# A minibinder against small ribosomal subunit protein uS5

The target is bacterial small ribosomal subunit protein uS5.

Target sequence: MQRQQRGQRDRNRDREQESNEIESVVNIRRVAKTVAGGRRFTFNALMVVGDGDGRVGMGQGRAGEVPDAIRKGSSNAKRNMISVPRNGTTIPQQIVSKYDGAKVLLKPAAPGTGVRAGAAVRAVIEAAGIKDILTKSLGSANHTNIVRATLKGLQQMRALPERNPKGNSASKDEAPKDETLGDQTSDASQEEAQ

Starting binder sequence: DDEEYFEKAKEYLLEYLKKKKDGKAIAKFWLENAKEEKASIKEFKEKAGDDPYKQEMYDDELYDAEKMIELFEELIEKVDQ

Backbone model:
Amino acid sequence: MQRQQRGQRDRNRDREQESNEIESVVNIRRVAKTVAGGRRFTFNALMVVGDGDGRVGMGQGRAGEVPDAIRKGSSNAKRNMISVPRNGTTIPQQIVSKYDGAKVLLKPAAPGTGVRAGAAVRAVIEAAGIKDILTKSLGSANHTNIVRATLKGLQQMRALPERNPKGNSASKDEAPKDETLGDQTSDASQEEAQ
Amino acid sequence: DDEEYFEKAKEYLLEYLKKKKDGKAIAKFWLENAKEEKASIKEFKEKAGDDPYKQEMYDDELYDAEKMIELFEELIEKVDQ
């Protein structure tokens, strides 16, 4: 039972594997609570967490200290992650998404456009790994509901059909018949294009 | 006591912001959120009429929003230091 046996704790302390995610604090507020004997307050953190590669979630955390509120909110966000379909550096389609009075327009954009979004929408978009998008908030300015509307809109999008998943027959009618020799399994390993 | 918790929050959030590419813009966004929250609470307070429980509740919420505004103003001032 040497100190070297504690190396597993050191590896567990290397939270880099878990902390490779993009973590954004969208909002921090103080919440008062009246209890017997006086007032107590907590901090409430609205968190967006993503992997920068198509997964993103939101969560809220409440605690007596900000670091704990952020940790709890981040944990909640990780439990509620969604997968976001993408088309290269942008989203596959335009959508208007609504949540509790918030209304967010999300539009695909050409490479190099960048993220055109207010801060709440931007936190979601960047955590999801989208590099080019045009957005507009059209309703309530409530940041929690804006974040939820953005996530809902991204989740409702459909991935574009894969470019040439079975050839080009659907695009313009020049379809090189795929390379005649299939592998031993049925088809190209499941089109994962995004 | 409250001041101690706000000082701890300020220290932590300042370090968070300094790690971000545009931390000052982030802190300004938090400040805007707090100001909008304060304005919303004022509107709810006006609509609550003479209900003393709601009036006291909204006064507490206004106090908290004002403390957060002060905190974010300090962060904006210090993030580039």

All structures and binding effects here are computed rather than measured, and they may be mistaken.

## Helix 2 and the target's strand residues

Round 1 combines E37S in binder helix 2 with F72Y in helix 3, and predicted binding falls sharply. The binder's Glu37 forms a salt bridge with target Arg29, whereas Ser37 makes a backbone hydrogen bond with target His143. Position 72 only grazes target Ile28 with either ring. Other contacts go too, including the hydrogen bond from binder Asn33 to target Asn27. Losing the charge pair is a plausible cause, but the mutations are not separated. The starting design remains the parent sequence.

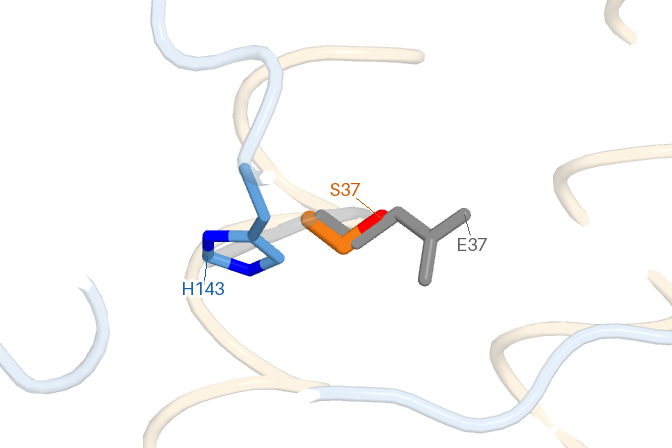
E37S near target His143, with the old binder laid onto the new pose, the old side chain gray, the new one orange and target residues blue. In every panel, a dashed line is a polar contact in that particular model; a bond that most other predictions lack is treated as absent in the text.

In round 2, N33Y is predicted to make the binder hold the target less well. Its Asn33, in helix 2, hydrogen-bonds to target Asn27 and His143. Tyr33 rests against both but bonds to neither, suggesting that a compact amide suits this polar site better than a bulky ring. The mutation is dropped.

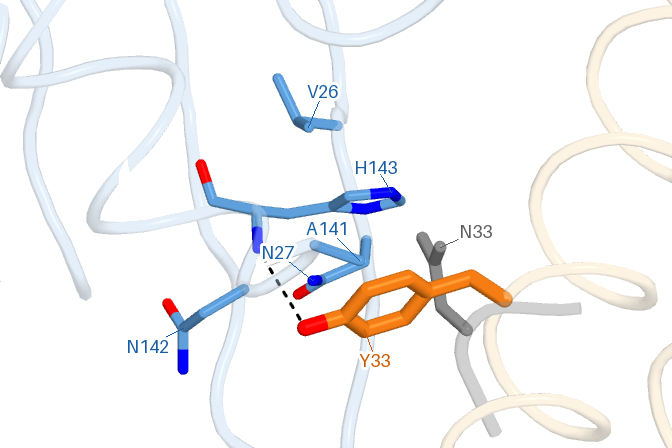
N33Y with target Val26, Asn27 and His143.

## Around the target's Arg30, Val26 and Ile28

The D64E variant of round 3 is expected to bind about as well as the parent sequence, which stays. In binder helix 3, Asp64 pairs with target Arg30 and Arg39 and hydrogen-bonds to the Ala32 backbone. The longer Glu64 keeps only the Arg30 salt bridge but adds packing on target Phe41, while binder Phe6 and Met68 lose touch with target Phe43. The full polar network of Asp64 seems dispensable.

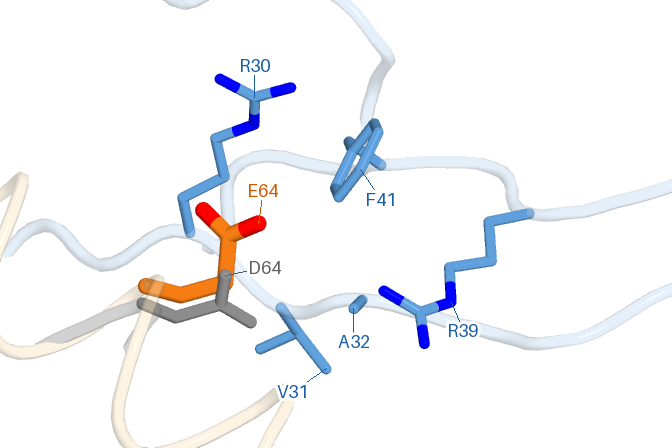
D64E with target Arg30, Ala32, Arg39 and Phe41.

With F29M in place in round 4, modelled binding stays level, and the mutation is not kept. Phe29, in binder helix 2, covers target Val26, Ala119 and Ala120. Met29 covers the same patch and also reaches His143, with mixed gains and losses elsewhere. This nonpolar surface apparently accepts a flexible chain as readily as a ring.

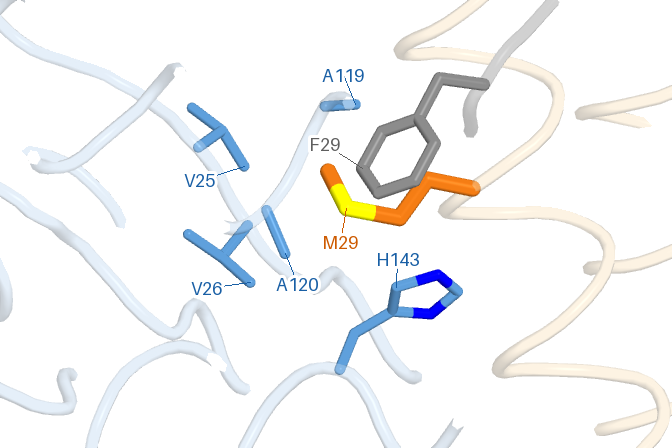
F29M with target Val26, Ala119, Ala120 and His143.

In round 5, D2Y and F72P together are predicted to weaken binding, and both are discarded. At the start of binder helix 1, Tyr2 trades the salt bridge between Asp2 and target Arg30 for packing on target Phe41. Pro72 gives up the light touch on target Ile28 and, lacking a backbone NH, may disturb helix 3. Either change could be responsible.

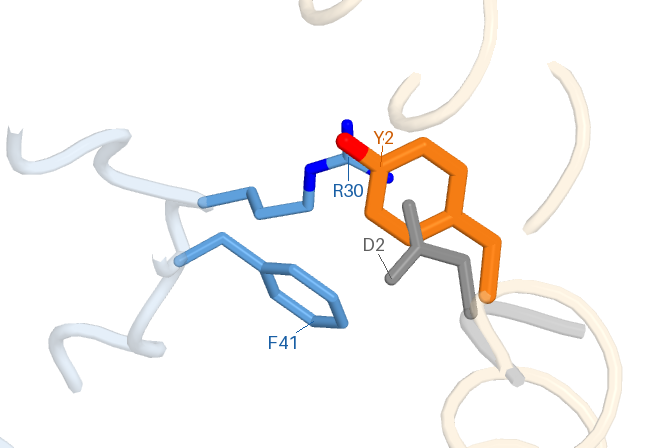
D2Y with target Arg30 and Phe41.

The round 6 variant, carrying Y12W and M68Q, is expected to bind far less avidly than the parent sequence and is set aside. Tyr12 in binder helix 1 lies against target Pro67 and Ile70, and Met68 in helix 3 against target Ile28, Arg29, Arg30 and Phe43. The variant cannot be placed reliably, so its contacts are unknown. A larger ring may crowd the first site, or a polar amide may suit the second poorly.

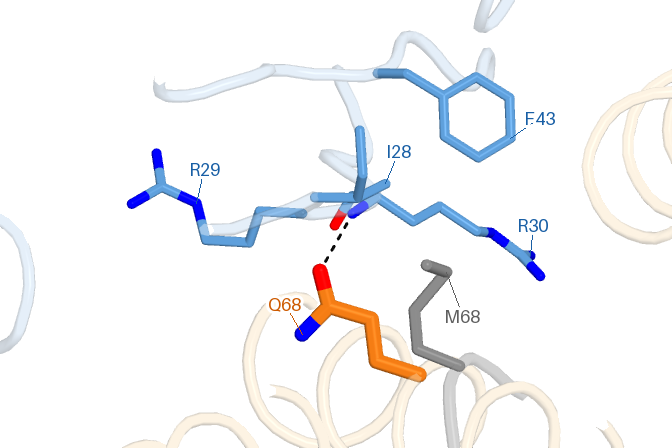
M68Q with target Ile28, Arg29, Arg30 and Phe43.

With E36I and F72Y in place in round 7, computed binding drops steeply, and neither is retained. Position 36 in binder helix 2 has no lasting target contact before or after. Tyr72 now hydrogen-bonds to the backbone of target Ile28, but binder Asn33 loses its bond to target Asn27, and binder Met68 its packing on target Arg30. F72Y also appears in round 1, which casts suspicion on the added hydroxyl, though it is never tested alone.

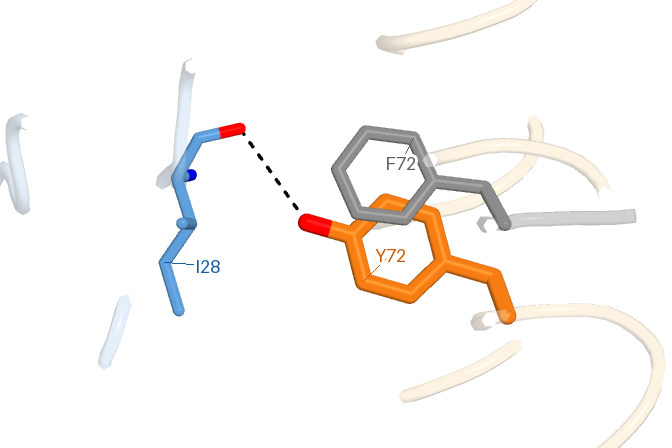
F72Y beside target Ile28.

In round 8, F29W is predicted to make no real difference to binding, so the parent sequence is unchanged. The binder's Trp29 sits on target Val26, Ala119 and Ala120, just as Phe29 does. Together with the methionine result, this suggests that the patch needs hydrophobic cover but gains nothing from extra bulk.

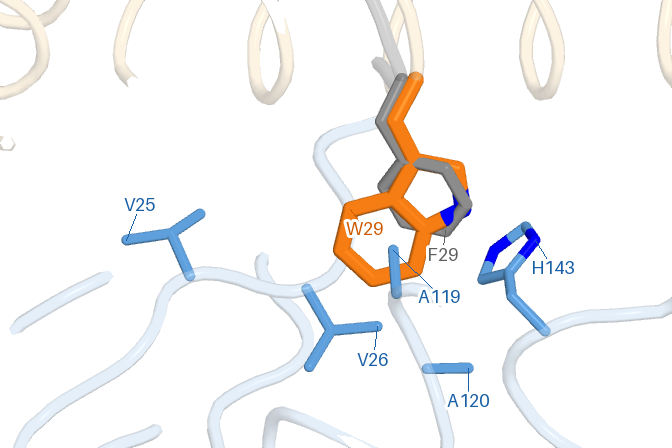
F29W with target Val26, Ala119 and Ala120.

## The target's arginines and their neighbours

The D64Y variant of round 9 is expected to bind more avidly than the parent sequence, and it takes over that role. The binder's Tyr64 gives up the salt bridges and backbone hydrogen bond of Asp64 and packs on target Arg30 and Phe41, while binder Phe29 gains contact with target His143. Arginine offers a hydrocarbon stem as well as a charge, and covering this surface with an uncharged residue may avoid the cost of stripping water from a carboxylate.

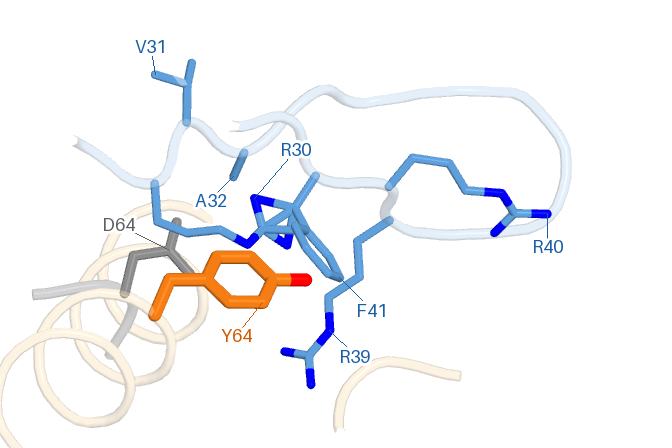
D64Y with target Arg30, Ala32, Arg39 and Phe41.

With E37F in place in round 10, predicted binding falls a long way, and the mutation is dropped. The binder loses its salt bridge to target Arg29 and adopts a different pose, with Phe37 against target Ala119 and His143. Exchanging an acid for a ring evidently does not transfer from position 64 to 37, where the charge pair may help set the binder's orientation.

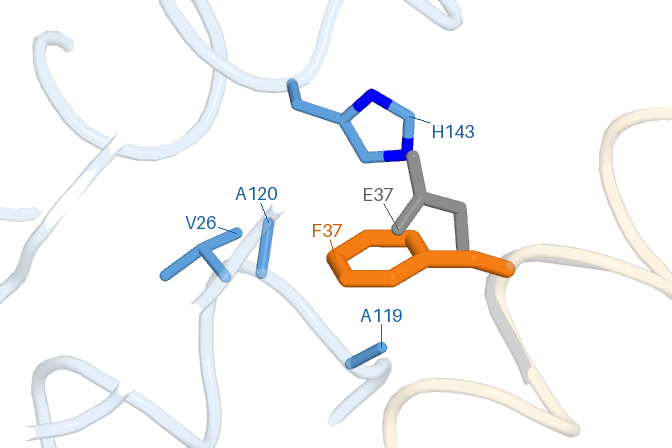
E37F with target Ala119, Ala120 and His143, the old binder laid onto the new pose.

In round 11, D2G and F29R are predicted to make binding much worse, and no trustworthy pose emerges. In the parent sequence, which is retained, Asp2 merely brushes target Phe41, while Phe29 covers target Val26, Ala119, Ala120 and His143. Putting a charge on that largely nonpolar patch is the likelier problem, although glycine could also fray the start of helix 1.

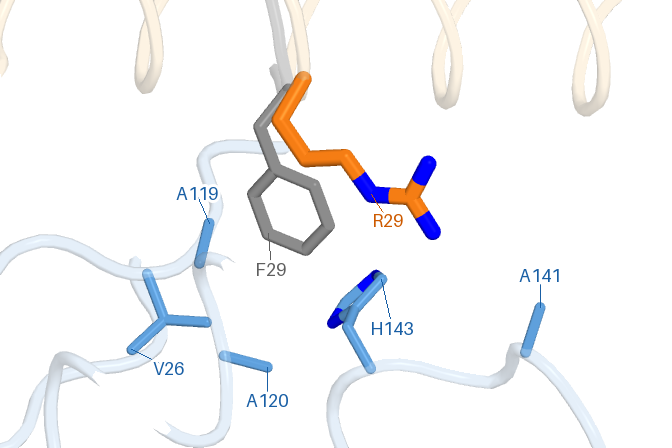
F29R with target Val26, Ala119, Ala120 and His143, the variant laid onto the earlier design's pose.

The Y63F variant of round 12 is expected to bind about as well as the parent sequence and is not adopted. Neither ring at this position in binder helix 3 engages the target steadily, which probably explains why the hydroxyl matters little. Binder Phe29 loses its contact with target His143 at no evident cost.

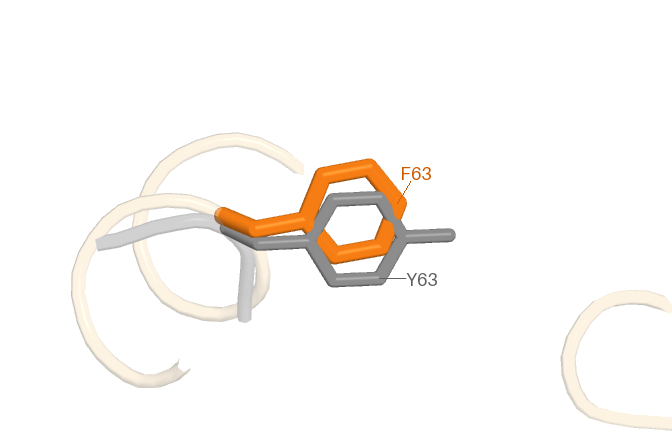
Y63F with the old binder laid onto the new pose and no target residue near enough to draw.

With E37R in place in round 13, modelled binding declines sharply, and Glu37 stays. The binder's Arg37 touches target His143 but brings a positive charge close to target Arg29, turning attraction into likely repulsion. The pose shifts, and binder Tyr64 leaves target Phe41. Serine, phenylalanine and arginine all remove the same salt bridge, the last two as single mutations, which argues strongly for an acid here.

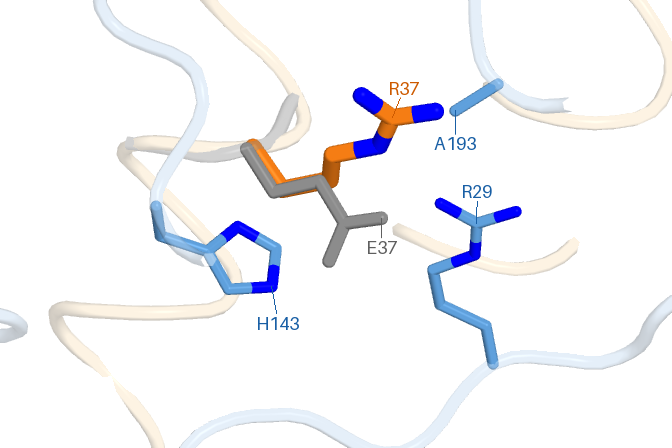
E37R with target Arg29 and His143, the old binder laid onto the new pose.

In round 14, D2P and Y64R are predicted to weaken binding greatly, and both are discarded. The binder's Pro2 loses the faint contact of Asp2 with target Phe41. Arg64 packs on target Arg30 and Phe41 as Tyr64 does, but sets its positive charge beside that of Arg30. Repulsion is a reasonable explanation, though the proline may contribute.

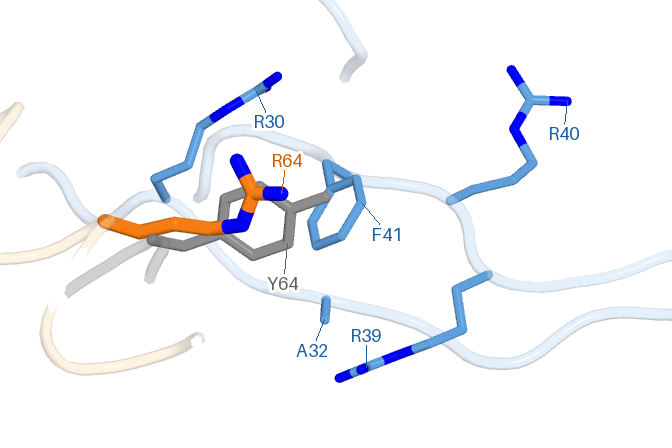
Y64R with target Arg30, Arg39 and Phe41.

## Helix 1 and its surroundings

The round 15 variant, with Y5H and Y64A, is expected to bind more avidly than the parent sequence and replaces it. In binder helix 1, Tyr5 rests on target Phe41 and Glu65; His5 rests on Phe43 and Glu65 and adds a hydrogen bond to the glutamate. The binder's Ala64 still touches target Arg30 and Phe41, so a ring seems unnecessary there. The gain could come from the new bond, the smaller side chain at 64, or both.

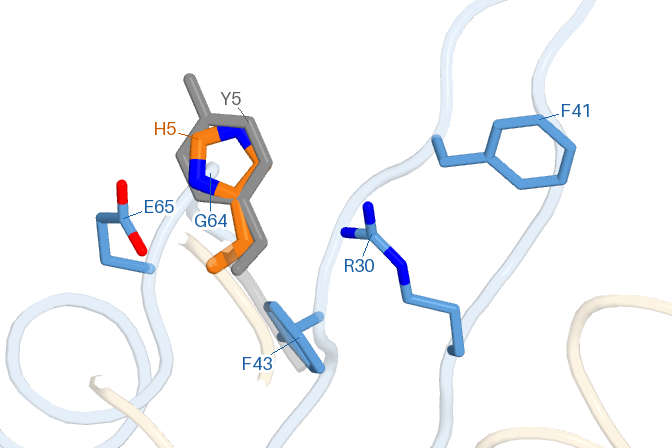
Y5H with target Phe41, Phe43 and Glu65.

With L13K and K20H in place in round 16, predicted binding falls steeply, and neither is carried forward. Leu13 in binder helix 1 nestles against target Ile28 and Val66, and Lys20, in the following loop, hydrogen-bonds to the backbone of target Glu23. The variant has no dependable pose. Burying a lysine among hydrocarbon side chains is probably costly, and the shorter histidine may also miss the backbone bond.

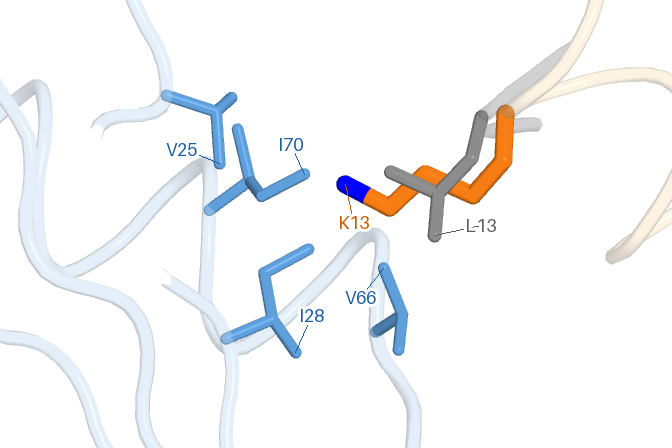
L13K with target Val25, Ile28, Val66 and Ile70, the variant laid onto the earlier design's pose.

## The interface as a whole

The best design is the round 15 variant, which differs from the start by Y5H and D64A. Its interface is modelled with confidence, and it is predicted to bind better than the starting design.

Final binder sequence: DDEEHFEKAKEYLLEYLKKKKDGKAIAKFWLENAKEEKASIKEFKEKAGDDPYKQEMYDDELYAAEKMIELFEELIEKVDQ

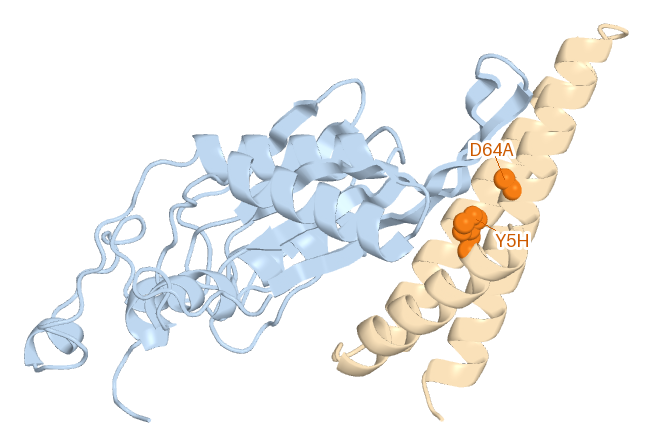
The final complex, with the target pale blue, the binder pale orange and the side chains that differ from the start as orange spheres.

The predictions favor a binder that covers the target's nonpolar surfaces and keeps selected polar contacts. The clearest preferences are an acid at binder position 37, facing target Arg29, and a compact hydrogen-bonding residue at 33, facing target Asn27. Position 29 accepts phenylalanine, methionine or tryptophan over target Val26 and Ala119. Position 64 fares best uncharged against target Arg30 and Phe41, with alanine there and histidine at 5, bonded to target Glu65, as the leading combination.

Binder Tyr12, Leu13 and Met68 pack on target Pro67, Ile70, Val66, Ile28 and Phe43, and appear worth keeping, though they are only mutated alongside other residues. Binder Tyr16 and Trp30, which hydrogen-bond to the target backbone at Val25, go untested.

The predictions argue against losing the acid at 37, a bulky ring at 33 and positive charge beside target Arg29. Less certainly, because the evidence comes from paired mutations, they also disfavor positive charge beside target Arg30, charged or polar residues at binder positions 13, 29 and 68, and tyrosine or proline at 72.